The target was a bacterial peptidyl-prolyl cis-trans isomerase.

Target sequence: MVTTDSGLQYQDSECGQGPEAASGDLVTVHYTGKLENGETFDSSVGGEPFTFPLGVGQAIPGWDEGVQGMSVGGKRTLTIPPELGYGVAGSPPVIPRNATLIFDIEVFEIQPG

Starting nanobody, numbered sequentially along the chain: EVQLVESGGGLVQPGRSLTLSCAASGFTLIFSPTGWYRQAPGKQRELVAAILGRLTYLADSVKGRFTISRDNAKNSIYLQMNSLRPEDTALYYCAASDYNDGDEDYWGQGTQVTVSS

Structure prediction before any mutation:
């Protein structure tokens, strides 16, 4: 379990191989997102993987920091404090105030930026 | 450029159905809580439905008649409106949270739904 200066926590269950994801790369993942109570609120598993540009603000801040350094085949669990997700305010009624988010992420492809 | 574009409104008789669509461009809906608001003449704007992933909300006035869904591949959300009533008449807006700037939301131009004999 690693805690960064931002308060992001992550733990790798598998390390990938090859070049690491960096800002500007297109990264293709499967993810499962959960609220702190264990409720899954979104998942790509069983469907199409999700591709996003890393480090440019299209994902929530916790993803832009937490996916950095992962390699293809890597599996990482992110514990994202509210400051790196939806904040103190949240987005009621769907995301509560002060929500901590937990994401399981597996990287399938990295296209250099 | 961020845009939300609503479609599917119209004039219908009570008891009929309509499907509203909202297509997003310039950002992905996967991270942005999104939903539908409506405003009838002389009334305050109200939240009708909201969605993020599997988390959904429906206002009490529309539960059992309306459903909300999202299509990630089309970057779109939908409001299925069944058993429409005259009190559902309103301008319906699609809106999405701007979690990068906590004070701003993105809004569409709105699509008119009129339920009348």
């Amino acid at each position: 379990m690693v805690t960064t200066d931002s308060g992001l926590q992550y733990q790798d269950s598998e390390c990938g191989q090859g070049p690491e994801a960096a800002s500007g790369d297109l990264v293709t993942v499967h993810y499962t997102g959960k609220l702190e109570n264990g409720e899954t609120f979104d998942s790509s598993v069983g469907g199409e993987p999700f591709t996003f540009p890393l480090g440019v603000g299209q994902a929530i801040p916790g993803w832009d920091e937490g996916v950095q350094g992962m390699s293809v085949g890597g599996k990482r669990t992110l514990t994202i404090p509210p400051e790196l997700g939806y904040g103190v305010a949240g987005s009621p009624p769907v995301i509560p105030r002060n929500a901590t988010l937990i994401f399981d992420i597996e990287v399938f492809e990295i296209q250099p930026g | 450029e961020v845009q939300l574009v609503e479609s599917g409104g119209g004039l219908v008789q009570p008891g009929r159905s309509l499907t509203l669509s909202c297509a997003a461009s310039g950002f992905t809906l996967i991270f942005s809580p999104t939903g539908w608001y409506r405003q009838a003449p002389g009334k305050q704007r109200e939240l009708v439905a909201a969605i993020l992933g599997r988390l959904t909300y429906l206002a009490d006035s529309v539960k059992g008649r309306f459903t909300i869904s999202r299509d990630n591949a089309k970057n779109s959300i939908y409001l299925q409106m069944n058993s429409l009533r005259p009190e559902d008449t309103a301008l319906y807006y699609c809106a999405a949270s701007d979690y990068n700037d906590g004070d701003e939301d993105y809004w569409g131009q709105g699509t008119q739904v009129t339920v009348s004999s």

All structures and binding outcomes here were computed predictions, and none was measured.

## Mutant 1

The binder's Ser97, in CDR3, was changed to Gln. The serine had hydrogen-bonded to target Ser91. The substitution left the binder, as modelled, about as sticky as before, and the parent sequence was kept. Glutamine made the same hydrogen bond, so its extra length apparently added little.

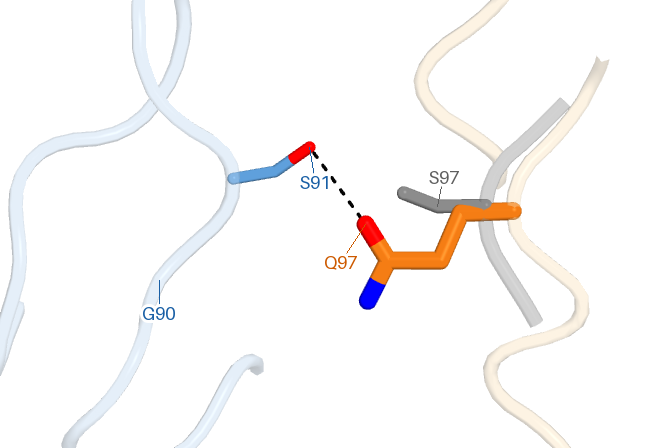
Ser97 to Gln beside target Gly90 and Ser91, with the old side chain gray, the new one orange and target residues blue. Here and below, any dashes link polar atoms that lie close in one sampled model; the discussion ignores those that don't recur across predictions.

## Mutant 2

This mutant combined Pro33 to Val, Ile51 to Tyr, Ser97 to His and Asn100 to Val. The proline had rested on target Tyr86 and Ser91, the isoleucine had grazed Val94, and the serine and asparagine had hydrogen-bonded to Ser91 and the Gly57 backbone, respectively.

Predicted affinity was compromised, and the set was dropped. Val100 reached target Gln58, Ala59 and Ile60, but binder Tyr99 lost those same partners, and His97 found no lasting contact. Lost hydrogen bonds may have contributed.

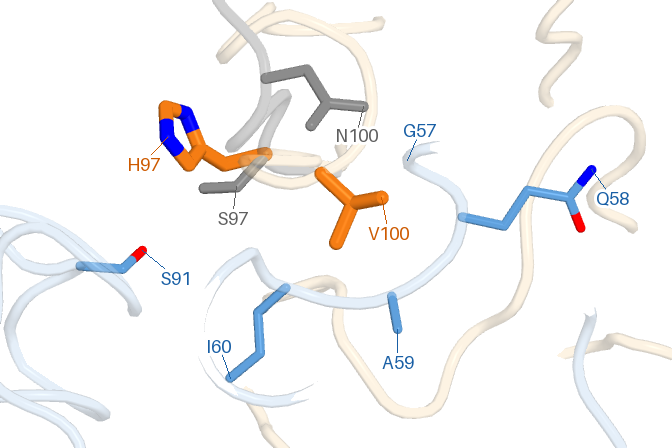
Asn100 to Val and Ser97 to His near target Gly57 through Ile60 and Ser91, with the old binder laid onto the new pose.

## Mutant 3

The substitutions were Phe31 to Tyr, Leu52 to Asp, Gly53 to Tyr and Leu55 to Ile. In CDR1, Phe31 had sat among target Phe50, Ala59, Ile60 and Trp63. In CDR2, Leu52 had touched target Tyr86 and Ile95, Gly53 had brushed target Phe41 and Asp42, and Leu55 had met target Phe41 and Val94.

Computed binding strength seemed far lower than for the parent sequence, which stayed. The mutant could not be placed reliably. Putting a charged aspartate against a hydrophobic surface was one plausible cause.

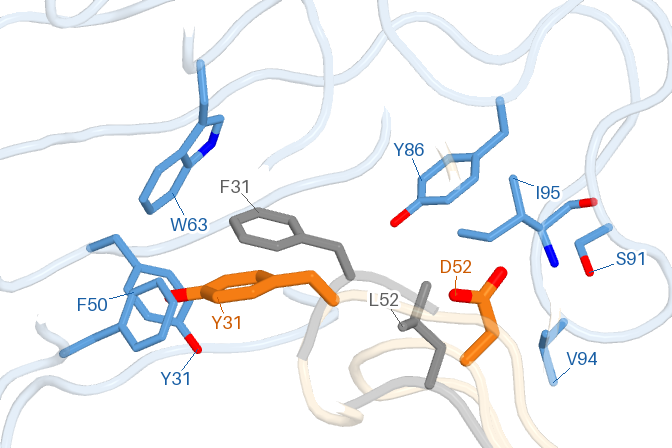
Phe31 to Tyr and Leu52 to Asp, laid onto the earlier pose near target Phe50, Trp63, Tyr86 and Ile95.

## Mutant 4

Gly53 to His was paired with Tyr57 to Phe. The glycine had lain beside target Phe41 and Asp42, and the tyrosine against target Pro93. These CDR2 substitutions were predicted to strongly disfavor binding and were discarded. No dependable complex emerged. As in mutant 3, a ring at position 53 may have lacked room, though that change was never tested alone.

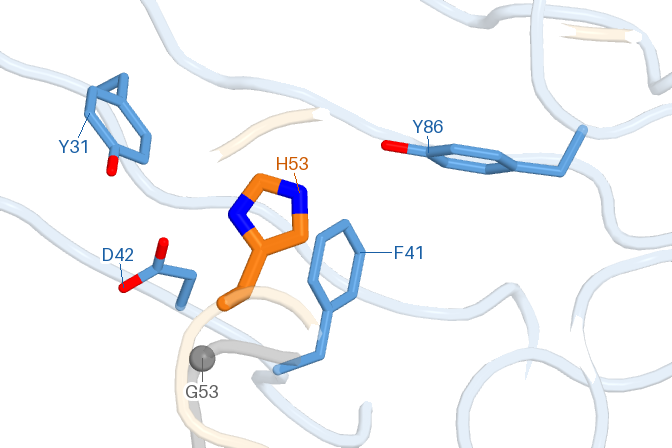
Gly53 to His near target Tyr31, Phe41, Asp42 and Tyr86.

## Mutant 5

Phe31 to Leu and Tyr99 to Leu replaced two binder rings that shared target Ala59 and Ile60. The tyrosine had also touched target Tyr86 and hydrogen-bonded to the Gln58 backbone.

With both in place, expected binding was about the same, and the parent sequence stood. Leu31 contacted target Ala59, Trp63 and Phe103, while Leu99 kept target Ala59 and Ile60 without the hydrogen bond. This hydrophobic patch apparently accepted aliphatic side chains too.

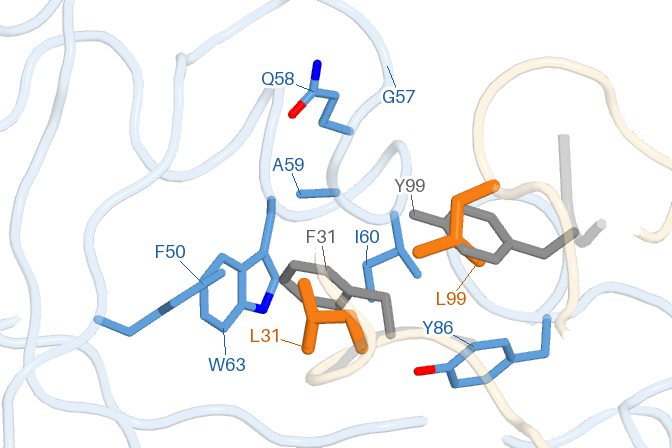
Phe31 to Leu and Tyr99 to Leu among target Phe50, Ala59, Ile60, Trp63 and Tyr86.

## Mutant 6

This mutant carried Ile30 to Thr, Arg54 to Phe, Leu55 to Arg and Tyr99 to Leu. On the target, the old residues had touched, respectively, Phe50; Phe41; Phe41 and Val94; and Gln58 through Ile60 plus Tyr86.

The set rendered the modelled binder stickier and became the parent sequence. Phe54 spread across target Thr40 through Ser43, preserving the backbone hydrogen bond with Phe41. Arg55 retained the leucine's contacts, formed a salt bridge with target Glu39 and hydrogen-bonded to the Val94 backbone. Thr30 and Leu99 kept their predecessors' packing. The richer CDR2 contacts were the likeliest explanation, although no substitution was isolated.

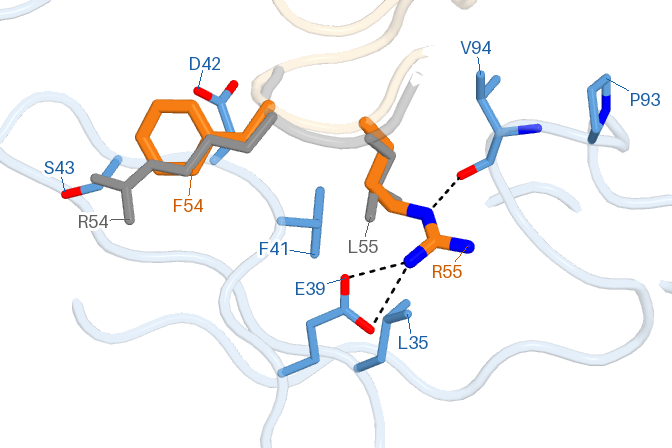
Leu55 to Arg and Arg54 to Phe beside target Glu39, Phe41, Asp42, Ser43 and Val94.

## Mutant 7

The binder received Phe27 to Asn, Thr30 to Tyr, Ile51 to Trp and Leu52 to Tyr. Phe27 and Ile51 had skimmed target Gln58 and Val94, respectively. Thr30 had leaned on target Phe50, and Leu52 on target Tyr86, Val94 and Ile95.

Predicted affinity was severely compromised, so nothing was kept. The binding geometry was uncertain, but three enlarged side chains could have crowded the interface.

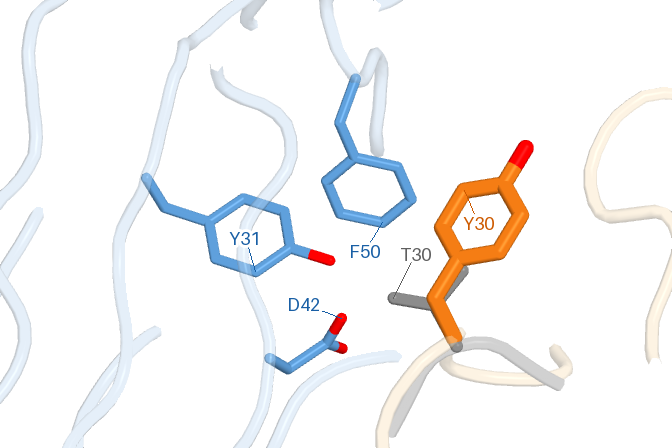
Thr30 to Tyr, laid onto the earlier pose near target Tyr31, Asp42 and Phe50.

## Mutant 8

Ser97 to Gln returned alongside Asp103 to Glu. The serine now only grazed target Ser91, and the aspartate had no regular partner. Computed binding seemed level with the parent sequence, which was retained. Gln97 hydrogen-bonded to target Ser91, apparently to little effect, and Glu103 remained unengaged.

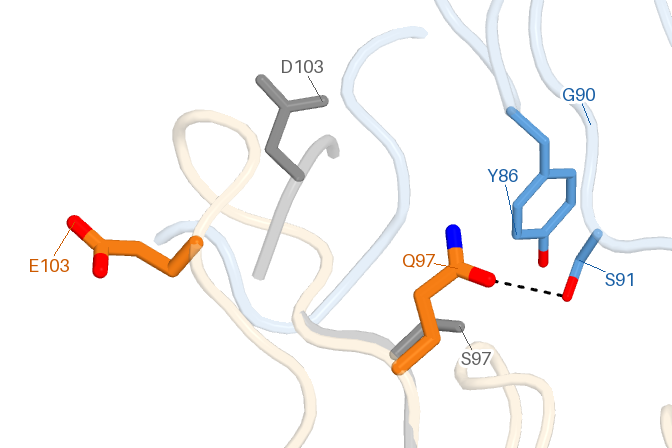
Ser97 to Gln and Asp103 to Glu with target Tyr86, Gly90 and Ser91.

## Mutant 9

Phe31 to Leu was combined with Ser97 to Gln. The ring had occupied the pocket formed by target Phe50, Ala59, Ile60 and Trp63, while the serine had brushed target Ser91.

The pair favored predicted binding and was carried forward. Leu31 touched target Tyr31, Phe50, Ala59 and Trp63, keeping its backbone hydrogen bond to Tyr86. Gln97 made only glancing contacts. Leucine may have fitted the pocket better here, but both substitutions had appeared in neutral mutants, so the gain probably depended on context.

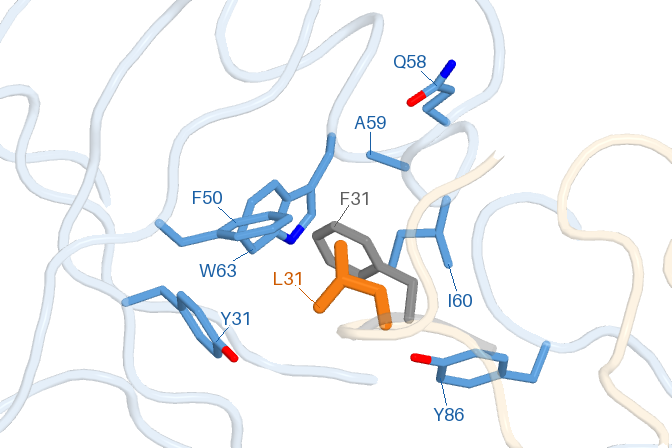
Phe31 to Leu among target Tyr31, Phe50, Ala59, Trp63 and Tyr86.

## Mutant 10

The substitutions were Thr28 to Asp, Thr30 to Phe, Leu52 to Val and Leu99 to Ser. Both threonines had touched target Phe50, and both leucines target Tyr86, among other residues.

With these in place, modelled binding was far weaker, and the parent sequence stayed. Phe30 reached target Tyr31, Phe50 and Trp63, perhaps displacing binder Leu31, whose partners changed. Val52 no longer reached target Tyr86, and Ser99 disengaged, suggesting costly losses of hydrophobic packing.

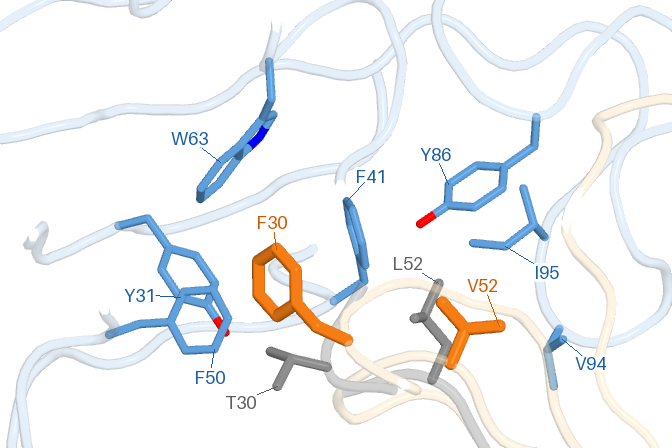
Leu52 to Val and Thr30 to Phe near target Tyr31, Phe41, Phe50, Trp63 and Tyr86.

## Mutant 11

Thr30 to Ala, Pro33 to Asn, Phe54 to Leu and Leu99 to Ile came together. The old residues' target partners were, respectively, Phe50; Tyr86 and Ser91; Thr40 through Ser43; and Ala59, Ile60 and Tyr86.

The changes made the binder far less sticky in the prediction and were rejected. With no trustworthy placement, the cause remained open. Losing proline's rigidity or phenylalanine's broad face might have mattered.

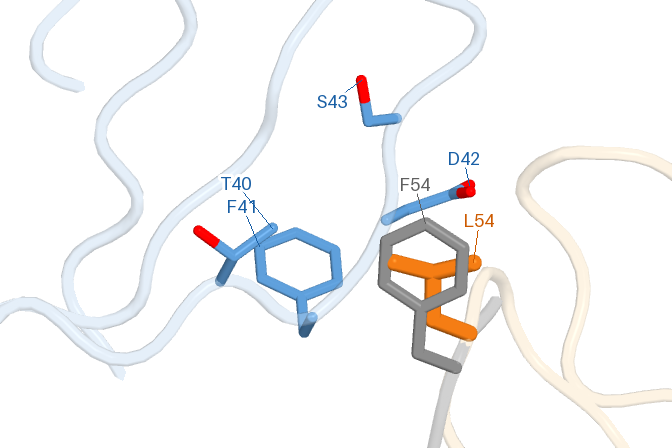
Phe54 to Leu beside target Thr40 through Ser43.

## Mutant 12

This mutant combined Thr28 to Ser, Arg55 to Val, Leu58 to Tyr and Gly102 to Pro. The threonine had touched target Phe50, and the arginine target Glu39, Phe41 and Val94. The others had no persistent contacts.

Expected affinity was heavily compromised, and the set was dropped. The binder shifted, with Val55 meeting target Asp42 and Leu31 losing target Tyr31, Trp63 and Tyr86. Removing the salt bridge may have loosened an anchor.

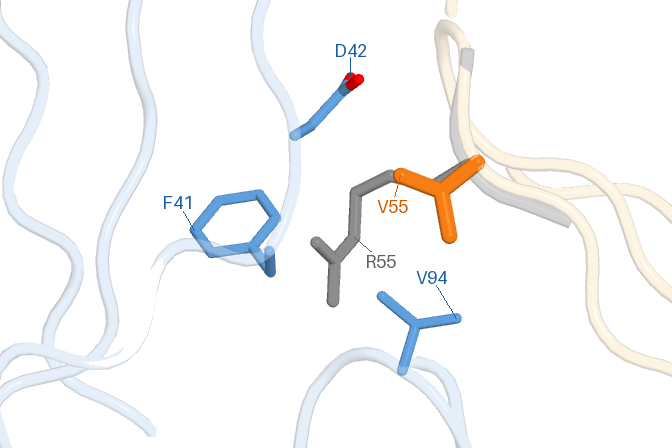
Arg55 to Val near target Phe41, Asp42 and Val94, with the old binder laid onto the new pose.

## Mutant 13

Asn100 to Arg altered a CDR3 residue lying against target Gly57. Predicted binding strength appeared level with the parent sequence, which stood. Arginine made the same contact, and its charge apparently found no partner.

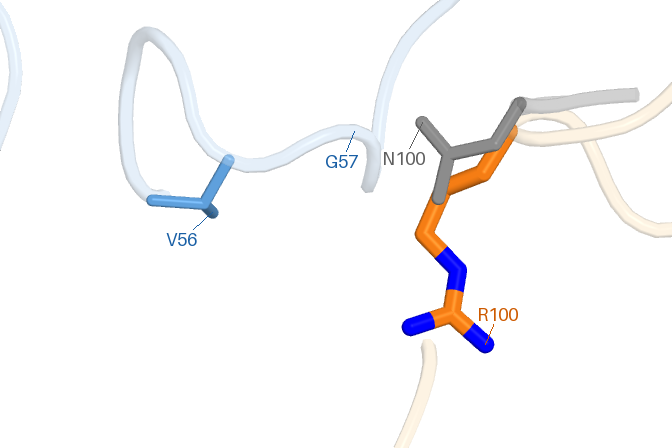
Asn100 to Arg beside target Val56 and Gly57.

## Mutant 14

Thr30 to Val accompanied Gln97 to Leu. The threonine had rested on target Phe50, and the glutamine had skimmed target Tyr86, Gly90 and Ser91.

The pair had a neutral influence on computed binding and was not adopted. Val30 added target Tyr31 and Leu97 settled against target Tyr86, but Leu31 lost target Tyr31 and Phe50. Gains and losses may have cancelled.

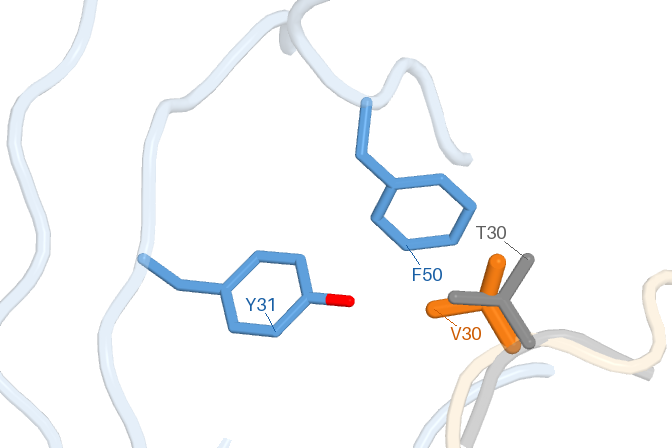
Thr30 to Val beside target Tyr31 and Phe50.

## Mutant 15

The binder received Thr30 to Tyr, Ala50 to Val, Ile51 to Ser and Gln97 to Ser. The threonine had contacted target Phe50. The alanine and isoleucine had grazed target Val94, and the glutamine the area around Ser91.

With these in place, predicted binding was far weaker, and none was kept. The binder moved, and Tyr30 lay against target Phe52, Pro53 and Gln58. Together with mutants 7 and 10, this suggested that position 30 accommodated rings poorly, although each had other substitutions.

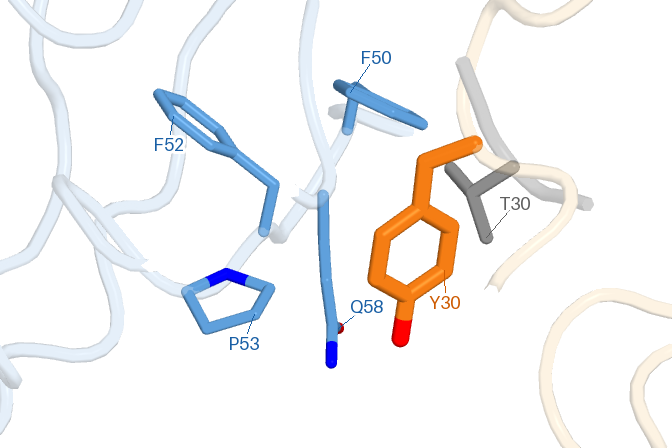
Thr30 to Tyr near target Phe50, Phe52, Pro53 and Gln58, with the old binder laid onto the new pose.

## Mutant 16

Tyr57 to Gly removed a CDR2 side chain that had rested on target Pro93. This rendered the modelled binder stickier, and the mutant became the parent sequence. The glycine only brushed target Pro93 and Val94, so contacts did not explain the gain. Relieved crowding or greater backbone freedom was possible.

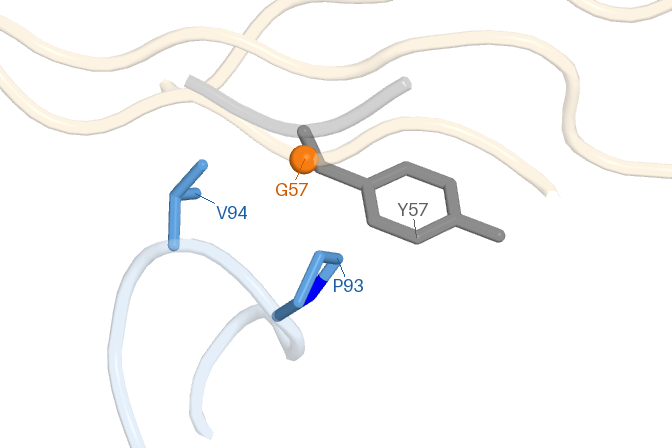
Tyr57 to Gly beside target Pro93 and Val94.

## Mutant 17

Thr34 to Leu was paired with Asn100 to Arg. The threonine had no stable target partner, and the asparagine touched target Gly57.

Predicted affinity was compromised, and the parent sequence stayed. Arg100 kept its contact and Leu34 made none, while Leu31 traded target Tyr31 and Phe50 for Phe103. Since the arginine alone had been neutral earlier, Leu34 may have disturbed CDR1 indirectly.

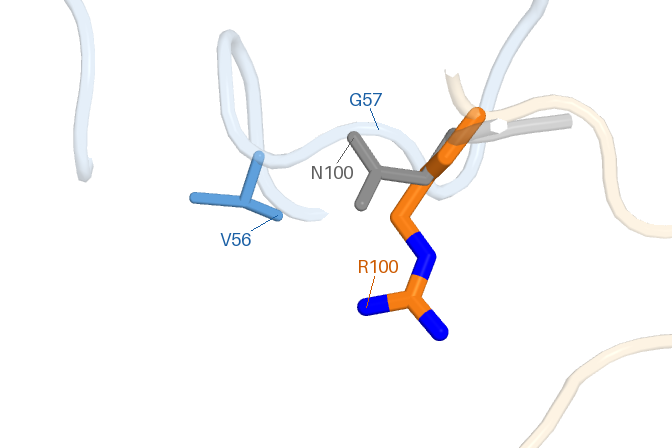
Asn100 to Arg near target Val56 and Gly57.

## Final design

Mutant 16 was the best overall and was predicted to bind far better than the starting nanobody. It carried Ile30 to Thr, Phe31 to Leu, Arg54 to Phe, Leu55 to Arg, Tyr57 to Gly, Ser97 to Gln and Tyr99 to Leu.

Final sequence: EVQLVESGGGLVQPGRSLTLSCAASGFTLTLSPTGWYRQAPGKQRELVAAILGFRTGLADSVKGRFTISRDNAKNSIYLQMNSLRPEDTALYYCAAQDLNDGDEDYWGQGTQVTVSS

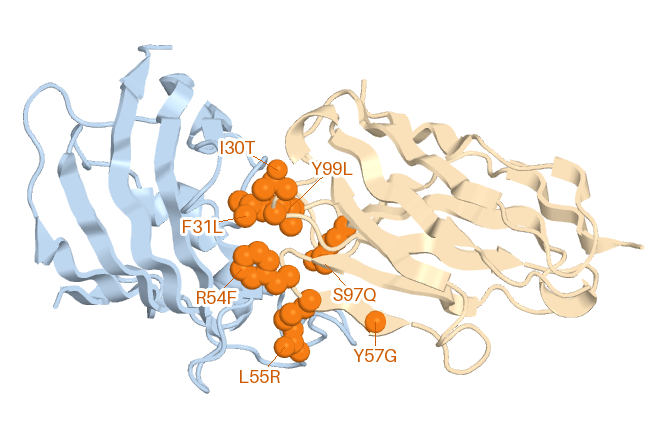
The final complex, with the target pale blue, the binder pale orange and side chains that differ from the start as orange spheres.

The predictions favored a hydrophobic center on the binder: Leu31 in the pocket around target Trp63, Leu99 on target Ala59 and Ile60, and Pro33 and Leu52 against target Tyr86. Beside it, they favored an aromatic residue at 54 along target Thr40 through Ser43, and an arginine at 55 able both to pack and to pair with target Glu39. Modest side chains suited binder position 30, glycine outperformed tyrosine at 57, and positions 97 and 100 tolerated some variation.

The predictions disfavored mutants with rings at 30 or 53, a charge at 52, a small polar residue at 99, or valine replacing Arg55. Each of those changes came with others, so they were patterns to avoid rather than isolated causes.